The target is the arginine repressor of Rosenbergiella, or possibly one domain of it. Its sequence is: MERKSVTEKGLVALCQQLIVRGAYTHQTALQKDLEKIVGRISLATISRLLHQLGVTKIQNARGERIYAIDSLHQPRLTPQHPLAEMVIDIVNNESFVLIHTAPGYSQAIARLIDCQHADNILGIVAGNDNVWIAPKDCQSTAQLCHGLRDWLRVGSKN

The site is an exposed strand of the target's sheet, with the surrounding loops and helices. The starting design against it is a 64-residue minibinder: DSFRMRVDKNFPDPVIIIADRVELISEGKHTVHLRLFEADGSVYDAVLDLRRATLSIDKRKIAN

The predicted pose of the binder on its target:
Amino acid sequence: MERKSVTEKGLVALCQQLIVRGAYTHQTALQKDLEKIVGRISLATISRLLHQLGVTKIQNARGERIYAIDSLHQPRLTPQHPLAEMVIDIVNNESFVLIHTAPGYSQAIARLIDCQHADNILGIVAGNDNVWIAPKDCQSTAQLCHGLRDWLRVGSKN
Amino acid sequence: DSFRMRVDKNFPDPVIIIADRVELISEGKHTVHLRLFEADGSVYDAVLDLRRATLSIDKRKIAN
């Protein structure tokens, strides 16, 4: 029986968050934690998620081999890692900024913005592939949009 | 099934709302009407009005 609490696209984002925050050495541990949130989920689904995310194993400071999203997919010195690459476009209307993302990444992008770029933002509403952002001042909407495009490096790869 | 909050320019932290899926229903000059879908089948209508500094979220009847 499959729950509808998380779409398949949101499942990818949730899995990524768990891997980034946790120290998972094998699929069954990841499966157990995901199942606490979304209900039953097969190991085949877990394997597909790991493949979609480009998960590898690295050795942490304790000598454990844990799942990680390698440097080609992780934000560090090159913000073109998965979060930046998962943003399709950032646009605005008169009052709001809209971010279009790859399916399942909007929640991660919304939380990143909330944690690290919350200046001039009153509110964020995130779905599966879109993020709606309300600025503190509607006259600053275009500037907020431009700042977010610059900060997430949207369009700088082209 | 409904609540309303003021969107306060001076509040240091943003209000963050995460739903399983969000659709744009309509937008006006200072408003946006979003529909929020939760995984349990619940549906909500969220109206953010920057001029009034309000966010209204009302649960929609799903029987439709």
């Amino acid at each position: 029986m499959e729950r509808k609490s998380v779409t398949e696209k949101g499942l990818v984002a949730l899995c990524q968050q768990l891997i980034v925050r946790g120290a998972y050495t094998h699929q069954t541990a990841l499966q157990k934690d995901l199942e606490k949130i979304v209900g039953r989920i097969s190991l085949a689904t877990i394997s597909r998620l790991l493949h979609q995310l480009g998960v590898t194993k690295i050795q942490n400071a304790r000598g454990e081999r844990i799942y990680a999203i390698d440097s080609l997919h992780q934000p560090r010195l090159t913000p073109q890692h998965p979060l930046a690459e998962m943003v399709i476009d950032i646009v605005n209307n008169e009052s709001f900024v809209l971010i279009h993302t790859a399916p399942g990444y909007s929640q991660a992008i919304a939380r990143l913005i909330d944690c690290q770029h919350a200046d001039n933002i009153l509110g964020i509403v995130a779905g599966n592939d879109n993020v709606w952002i309300a600025p503190k001042d509607c006259q600053s909407t275009a500037q907020l949009c431009h700042g977010l495009r610059d900060w997430l490096r949207v369009g700088s790869k082209n | 099934d409904s609540f309303r909050m003021r969107v306060d320019k001076n509040f240091p932290d943003p209000v963050i709302i995460i739903a399983d899926r969000v659709e744009l229903i309509s937008e006006g000059k200072h408003t946006v009407h979003l529909r929020l879908f939760e995984a349990d089948g619940s549906v909500y209508d969220a109206v953010l009005d920057l001029r009034r500094a309000t966010l209204s979220i009302d649960k929609r009847k799903i029987a439709n």

The binder's second strand pairs with this edge, its V15, I17 and A19 making backbone hydrogen bonds along target L122, I124 and A126. Nearby, binder L24, V32, L34, L48 and L50 cover a hydrophobic patch formed by target F96, V125, W132 and P135. The structures and binding effects described here are all computed predictions, not measurements. Each trial makes one or more swaps in the incumbent, the best binder so far, and is judged against it.

Does the binder attach better after A46L?

No, it is predicted to attach about as before. The alanine, on the binder's fourth strand, has no lasting contact with the target, and leucine only grazes target V125. The binder also shifts, and its L50 loses contact with target P135. The added bulk seems to buy little, and the starting design remains the incumbent.

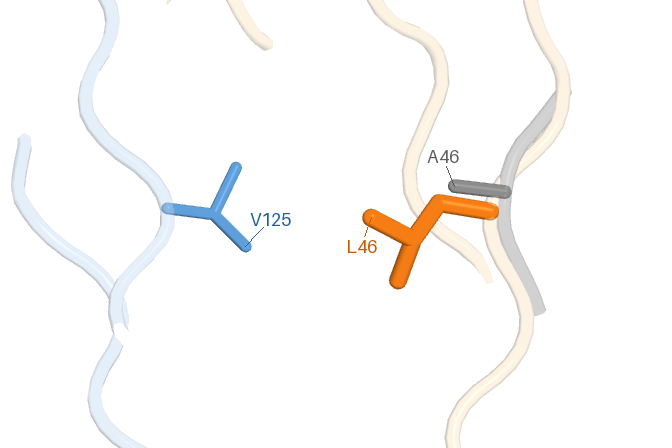
A46L is shown near target V125, with the old side chain in gray, the new one in orange and target residues in blue. Only one of the repeated predictions is pictured each time, with dashes for its possible hydrogen bonds; the text follows the consensus of the predictions, so the two can differ.

Suppose A19E/R21K/E27K/L50E is introduced. What happens to binding?

Predicted binding decreases sharply, and the swaps are dropped. In the incumbent, A19 pairs with target A126, R21 brushes target G127 and N128, E27 hydrogen-bonds to target N93, and L50 rests against target S95, F96 and P135. The variant has no reliable pose. Putting a charge into the largely nonpolar surroundings of binder L50 is a plausible cost, though no swap is tested alone.

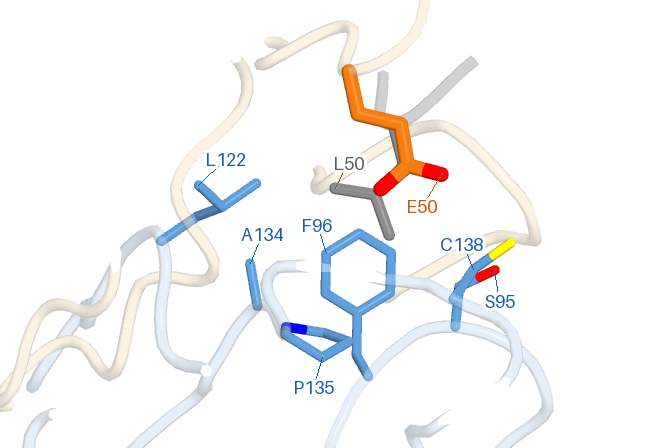
L50E is overlaid on the earlier pose, among target S95, F96, L122, A134, P135 and C138.

Is P14L/V15S/A19W/L24M neutral as far as binding goes?

No, it is predicted to be highly detrimental. Before the swaps, binder P14 sits in a loop against target A118 and I121, V15 and A19 pair with the target strand, and L24 touches target W132. Afterward the binder cannot be placed with confidence. Serine favors strands less than valine does, and tryptophan needs far more room than alanine, so disturbed pairing is one possible cause.

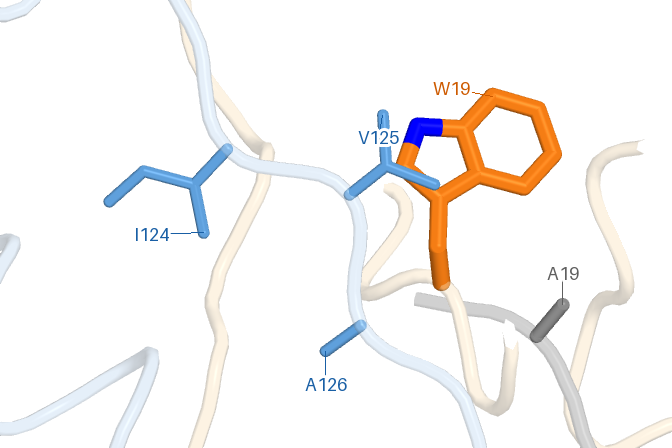
A19W is overlaid on the earlier pose beside target I124, V125 and A126.

With D8S/D20N/R21K/L50E, does the binder hold the target better?

No, it is expected to hold far less well, and no dependable pose emerges. Binder D8 originally just skims target L122, as D20 and R21 do target G127 and N128. Only L50 is well packed, and its replacement by glutamate again accompanies a large loss. That adds to the suspicion against a charge there without proving it.

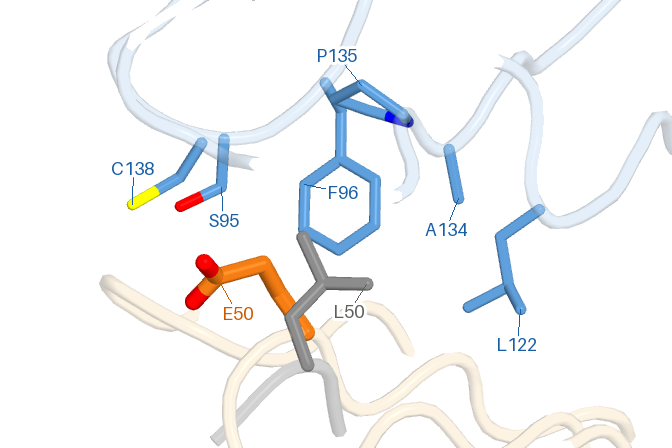
L50E is shown with target S95, F96, L122, A134, P135 and C138.

What happens to binding if A19L/E27R/L48A/L50F goes in?

Computed binding falls steeply, leaving the pose uncertain. The swaps alter the binder's strand-pairing A19, its hydrogen bond partner for target N93, and the leucines lying against target F96. Alanine could leave a gap at position 48 while phenylalanine crowds position 50, but the effects cannot be separated. The incumbent stays.

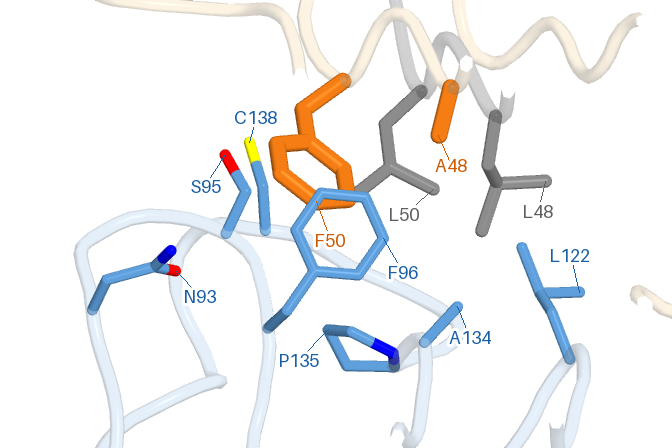
L50F and L48A are overlaid on the earlier pose near target N93, S95, F96, L122, A134, P135 and C138.

Is D20P a neutral swap?

No, it is modelled as detrimental. Binder D20 makes only glancing contact with target G127 and N128, but it directly follows the strand-pairing A19. Proline restricts the backbone and has no amide hydrogen to donate, so it may distort this stretch. Without a trustworthy pose for the variant, that remains an inference.

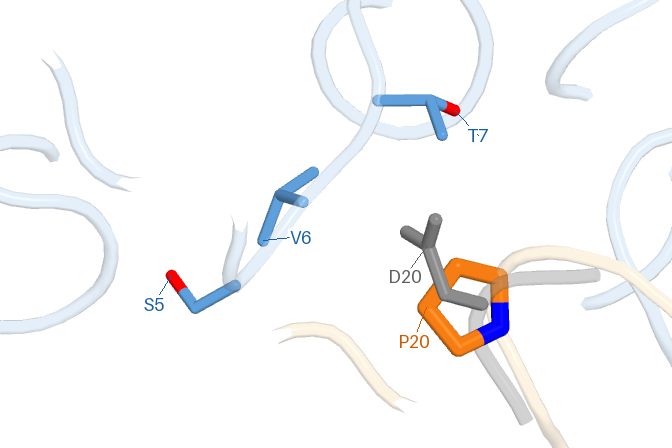
D20P is overlaid on the earlier pose, with target S5, V6 and T7.

Does V32L make the binder attach better than before?

Yes, it is predicted to attach better, and this variant becomes the incumbent. From the binder's third strand, valine and leucine both lie against target F96 and W132. Since the partners are unchanged, the gain probably comes from fit, with the longer leucine filling the space beside these aromatic rings more fully.

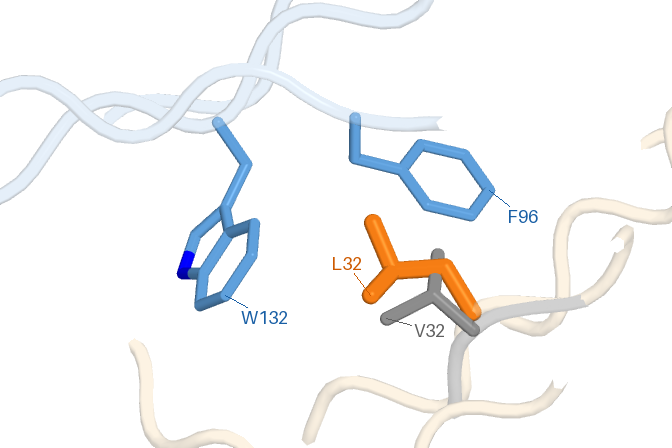
V32L is shown against target F96 and W132, with the old binder overlaid on the new pose.

Say S2N/K9R/V15P/V22I is introduced. How does binding respond?

Predicted binding drops greatly, with no credible pose, so the set is discarded. In the incumbent, S2 pairs with the backbone of target T7, K9 hydrogen-bonds to that of target K136, and V22 touches target V125 and G127 while bonding to N130. Binder V15 pairs with target L122 and I124, which makes V15P the chief suspect, as proline lacks the amide hydrogen that such pairing uses.

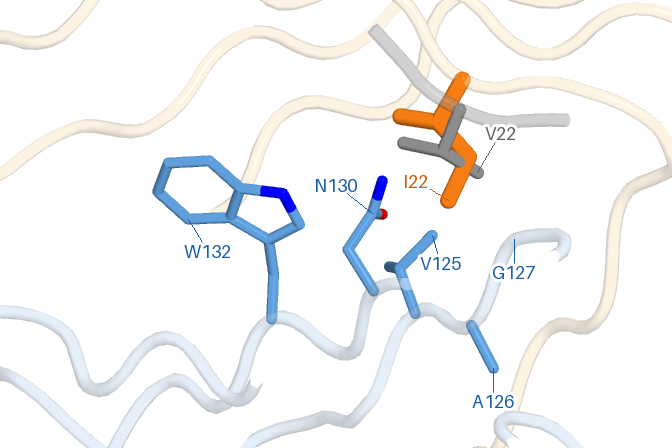
V22I is shown with target V125, A126, G127, N130 and W132.

As far as binding goes, is E27S neutral?

No, it is predicted to be strongly beneficial, and it joins V32L in the incumbent. On the binder's second strand, glutamate both presses against target N93 and hydrogen-bonds to it. Serine keeps only the hydrogen bond, and binder K29 regains its packing with target E94. A short, uncharged side chain may satisfy the asparagine while letting the neighboring loop settle closer to that acidic residue.

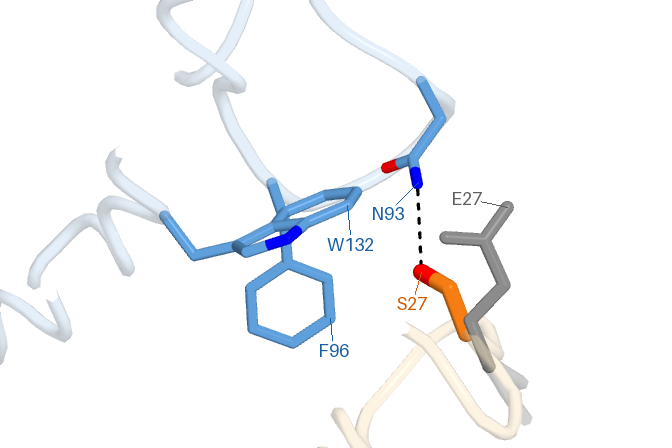
E27S is shown with target N93, F96 and W132.

After I18D, does the binder attach more firmly?

No, its modelled attachment is far weaker, and the swap is rejected. Binder I18 lies within the paired strand and leans on target Q107, whereas the variant has no well-defined pose. Aspartate is short and poorly suited to strands, so it may both give up that packing and unsettle the backbone bonds on either side.

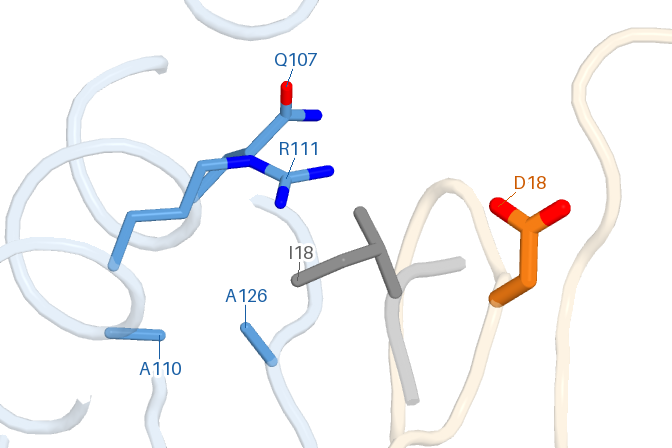
I18D is overlaid on the earlier pose near target Q107, A110, R111 and A126.

If F11D is introduced, what becomes of binding?

Computed binding decreases greatly, and the incumbent stands. Binder F11, in a loop, makes a backbone hydrogen bond to target K136, which aspartate hardly reaches. Binder P14 also loses contact with target I124, and binder K29 with target E94. Aspartate may reshape the loop, with effects that spread along the interface.

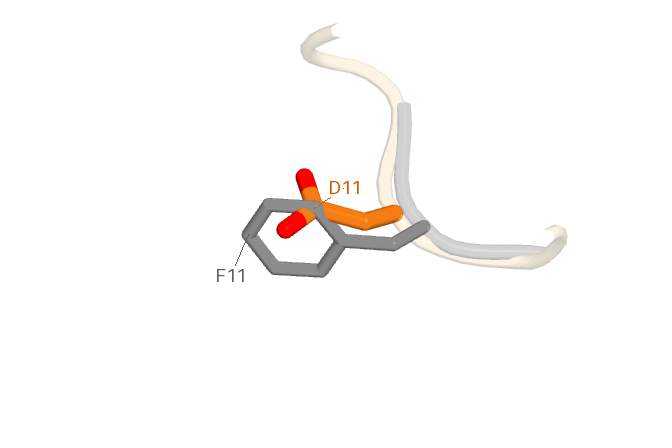
F11D is shown with the old binder overlaid on the new pose and no target residue close enough to draw.

Is F11S/D13R/I18E/L48I a neutral change?

No, it is predicted to be beneficial, and all four swaps are carried forward. Binder D13 has no stable contact, but R13 forms a salt bridge with target D114. Binder E18 keeps the packing against target Q107 and adds a salt bridge to R111. Binder S11 preserves the backbone bond to target K136, and I48 touches target A134, as the incumbent's leucine does. The pose shifts, and binder I16 loses its packing with target A110 and R111.

The charge pairs are a likely source of the gain, although neither is isolated. Glutamate's extra length may explain why it is accommodated at position 18 when aspartate is not.

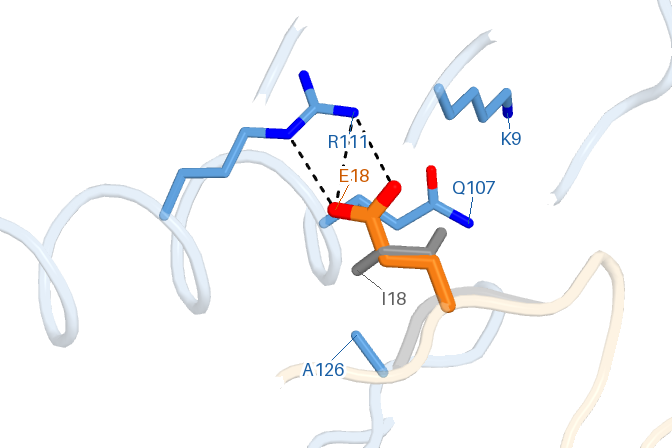
I18E is shown with target K9, Q107, R111 and A126, the old binder overlaid on the new pose.

Does K9R/R21H/L36A/L50I help the binder attach?

No, it is expected to attach less well. Binder R9 keeps the backbone bond to target K136 and also bonds to that residue's backbone, while H21, like the arginine before it, skims target G127 and N128. Binder A36 loses leucine's faint touch on target V125, and I50 retains target F96, P135 and C138 while adding D137. These contacts do not readily explain the loss.

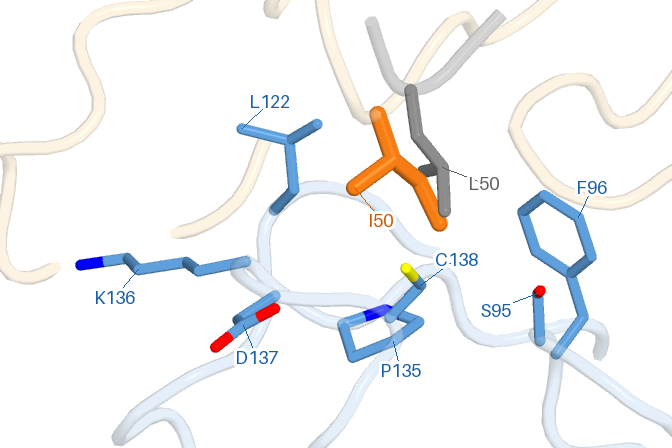
L50I is shown among target S95, F96, L122, P135, K136, D137 and C138.

Suppose R13P/V15M/D20Q/L36G goes in. What happens to binding?

Predicted binding declines severely, and the binder's placement becomes uncertain. Proline cannot make the salt bridge from binder R13 to target D114, and methionine replaces a valine paired with target L122 and I124. Binder D20 and L36 contact the target only lightly, though glycine could loosen the binder's third strand. Any of these may contribute, and none is kept.

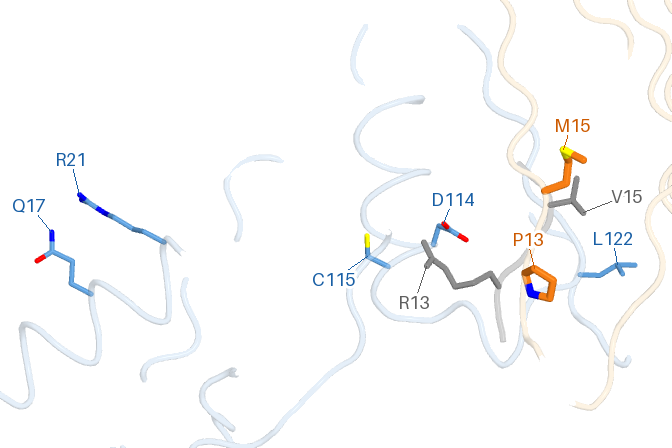
V15M and R13P are shown with target Q17, R21, D114, C115 and L122.

Is L34E neutral for binding?

No, it is computed to be detrimental, so leucine stays. From the binder's third strand, glutamate still lies against target V125 and W132, although the pose shifts. The likely cost is stripping water from a carboxylate on a hydrophobic surface, where neither partner offers an opposite charge.

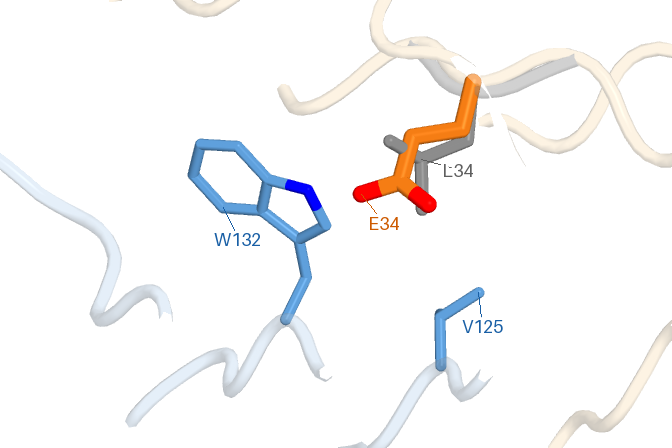
L34E is shown against target V125 and W132, with the old binder overlaid on the new pose.

Does the binder attach better after D20L?

No, predicted attachment is about the same, and the incumbent is unchanged. Binder D20 only brushes target G127 and N128, while L20 makes a hydrogen bond with N128, backbone to backbone. The position evidently tolerates a very different side chain, but the new bond brings no clear gain.

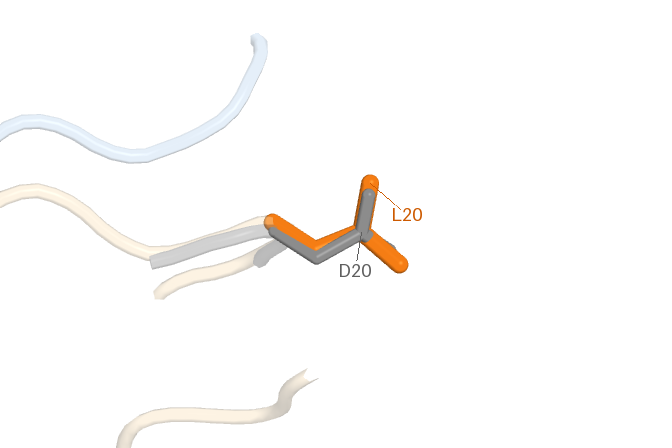
D20L is shown with the old binder overlaid on the new pose and no target residue within drawing range.

The best design overall carries F11S/D13R/I18E/E27S/V32L/L48I. It has a confidently modelled interface and is predicted to bind far better than the start. Its sequence is: DSFRMRVDKNSPRPVIIEADRVELISSGKHTLHLRLFEADGSVYDAVIDLRRATLSIDKRKIAN

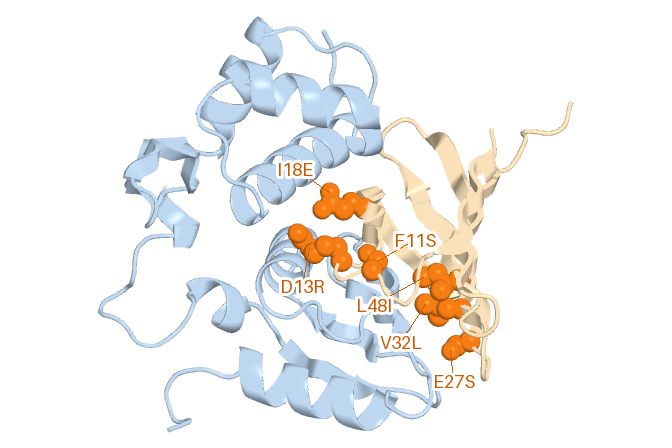
The whole final complex shows the target in pale blue and the binder in pale orange, with side chains that differ from the start as orange spheres.

What does this target want from a binder?

The predictions favor an intact strand, with binder positions 15, 17 and 19 paired along target L122 to A126. Beside it they favor aliphatic side chains: leucines at binder 24, 32 and 34 over target F96, V125 and W132, with I48 near target A134 and L50 near target P135. Around this core, a small serine at binder 27 suits target N93 and gives the largest predicted gain. Arginine at binder 13 and glutamate at 18 complement target D114 and R111, though their support comes from a combined trial.

The predictions disfavor aspartate at binder 11 or 18, proline at 20 and glutamate at 34. Less certainly, because other swaps accompany them, they also argue against proline at 15 and glutamate at 50.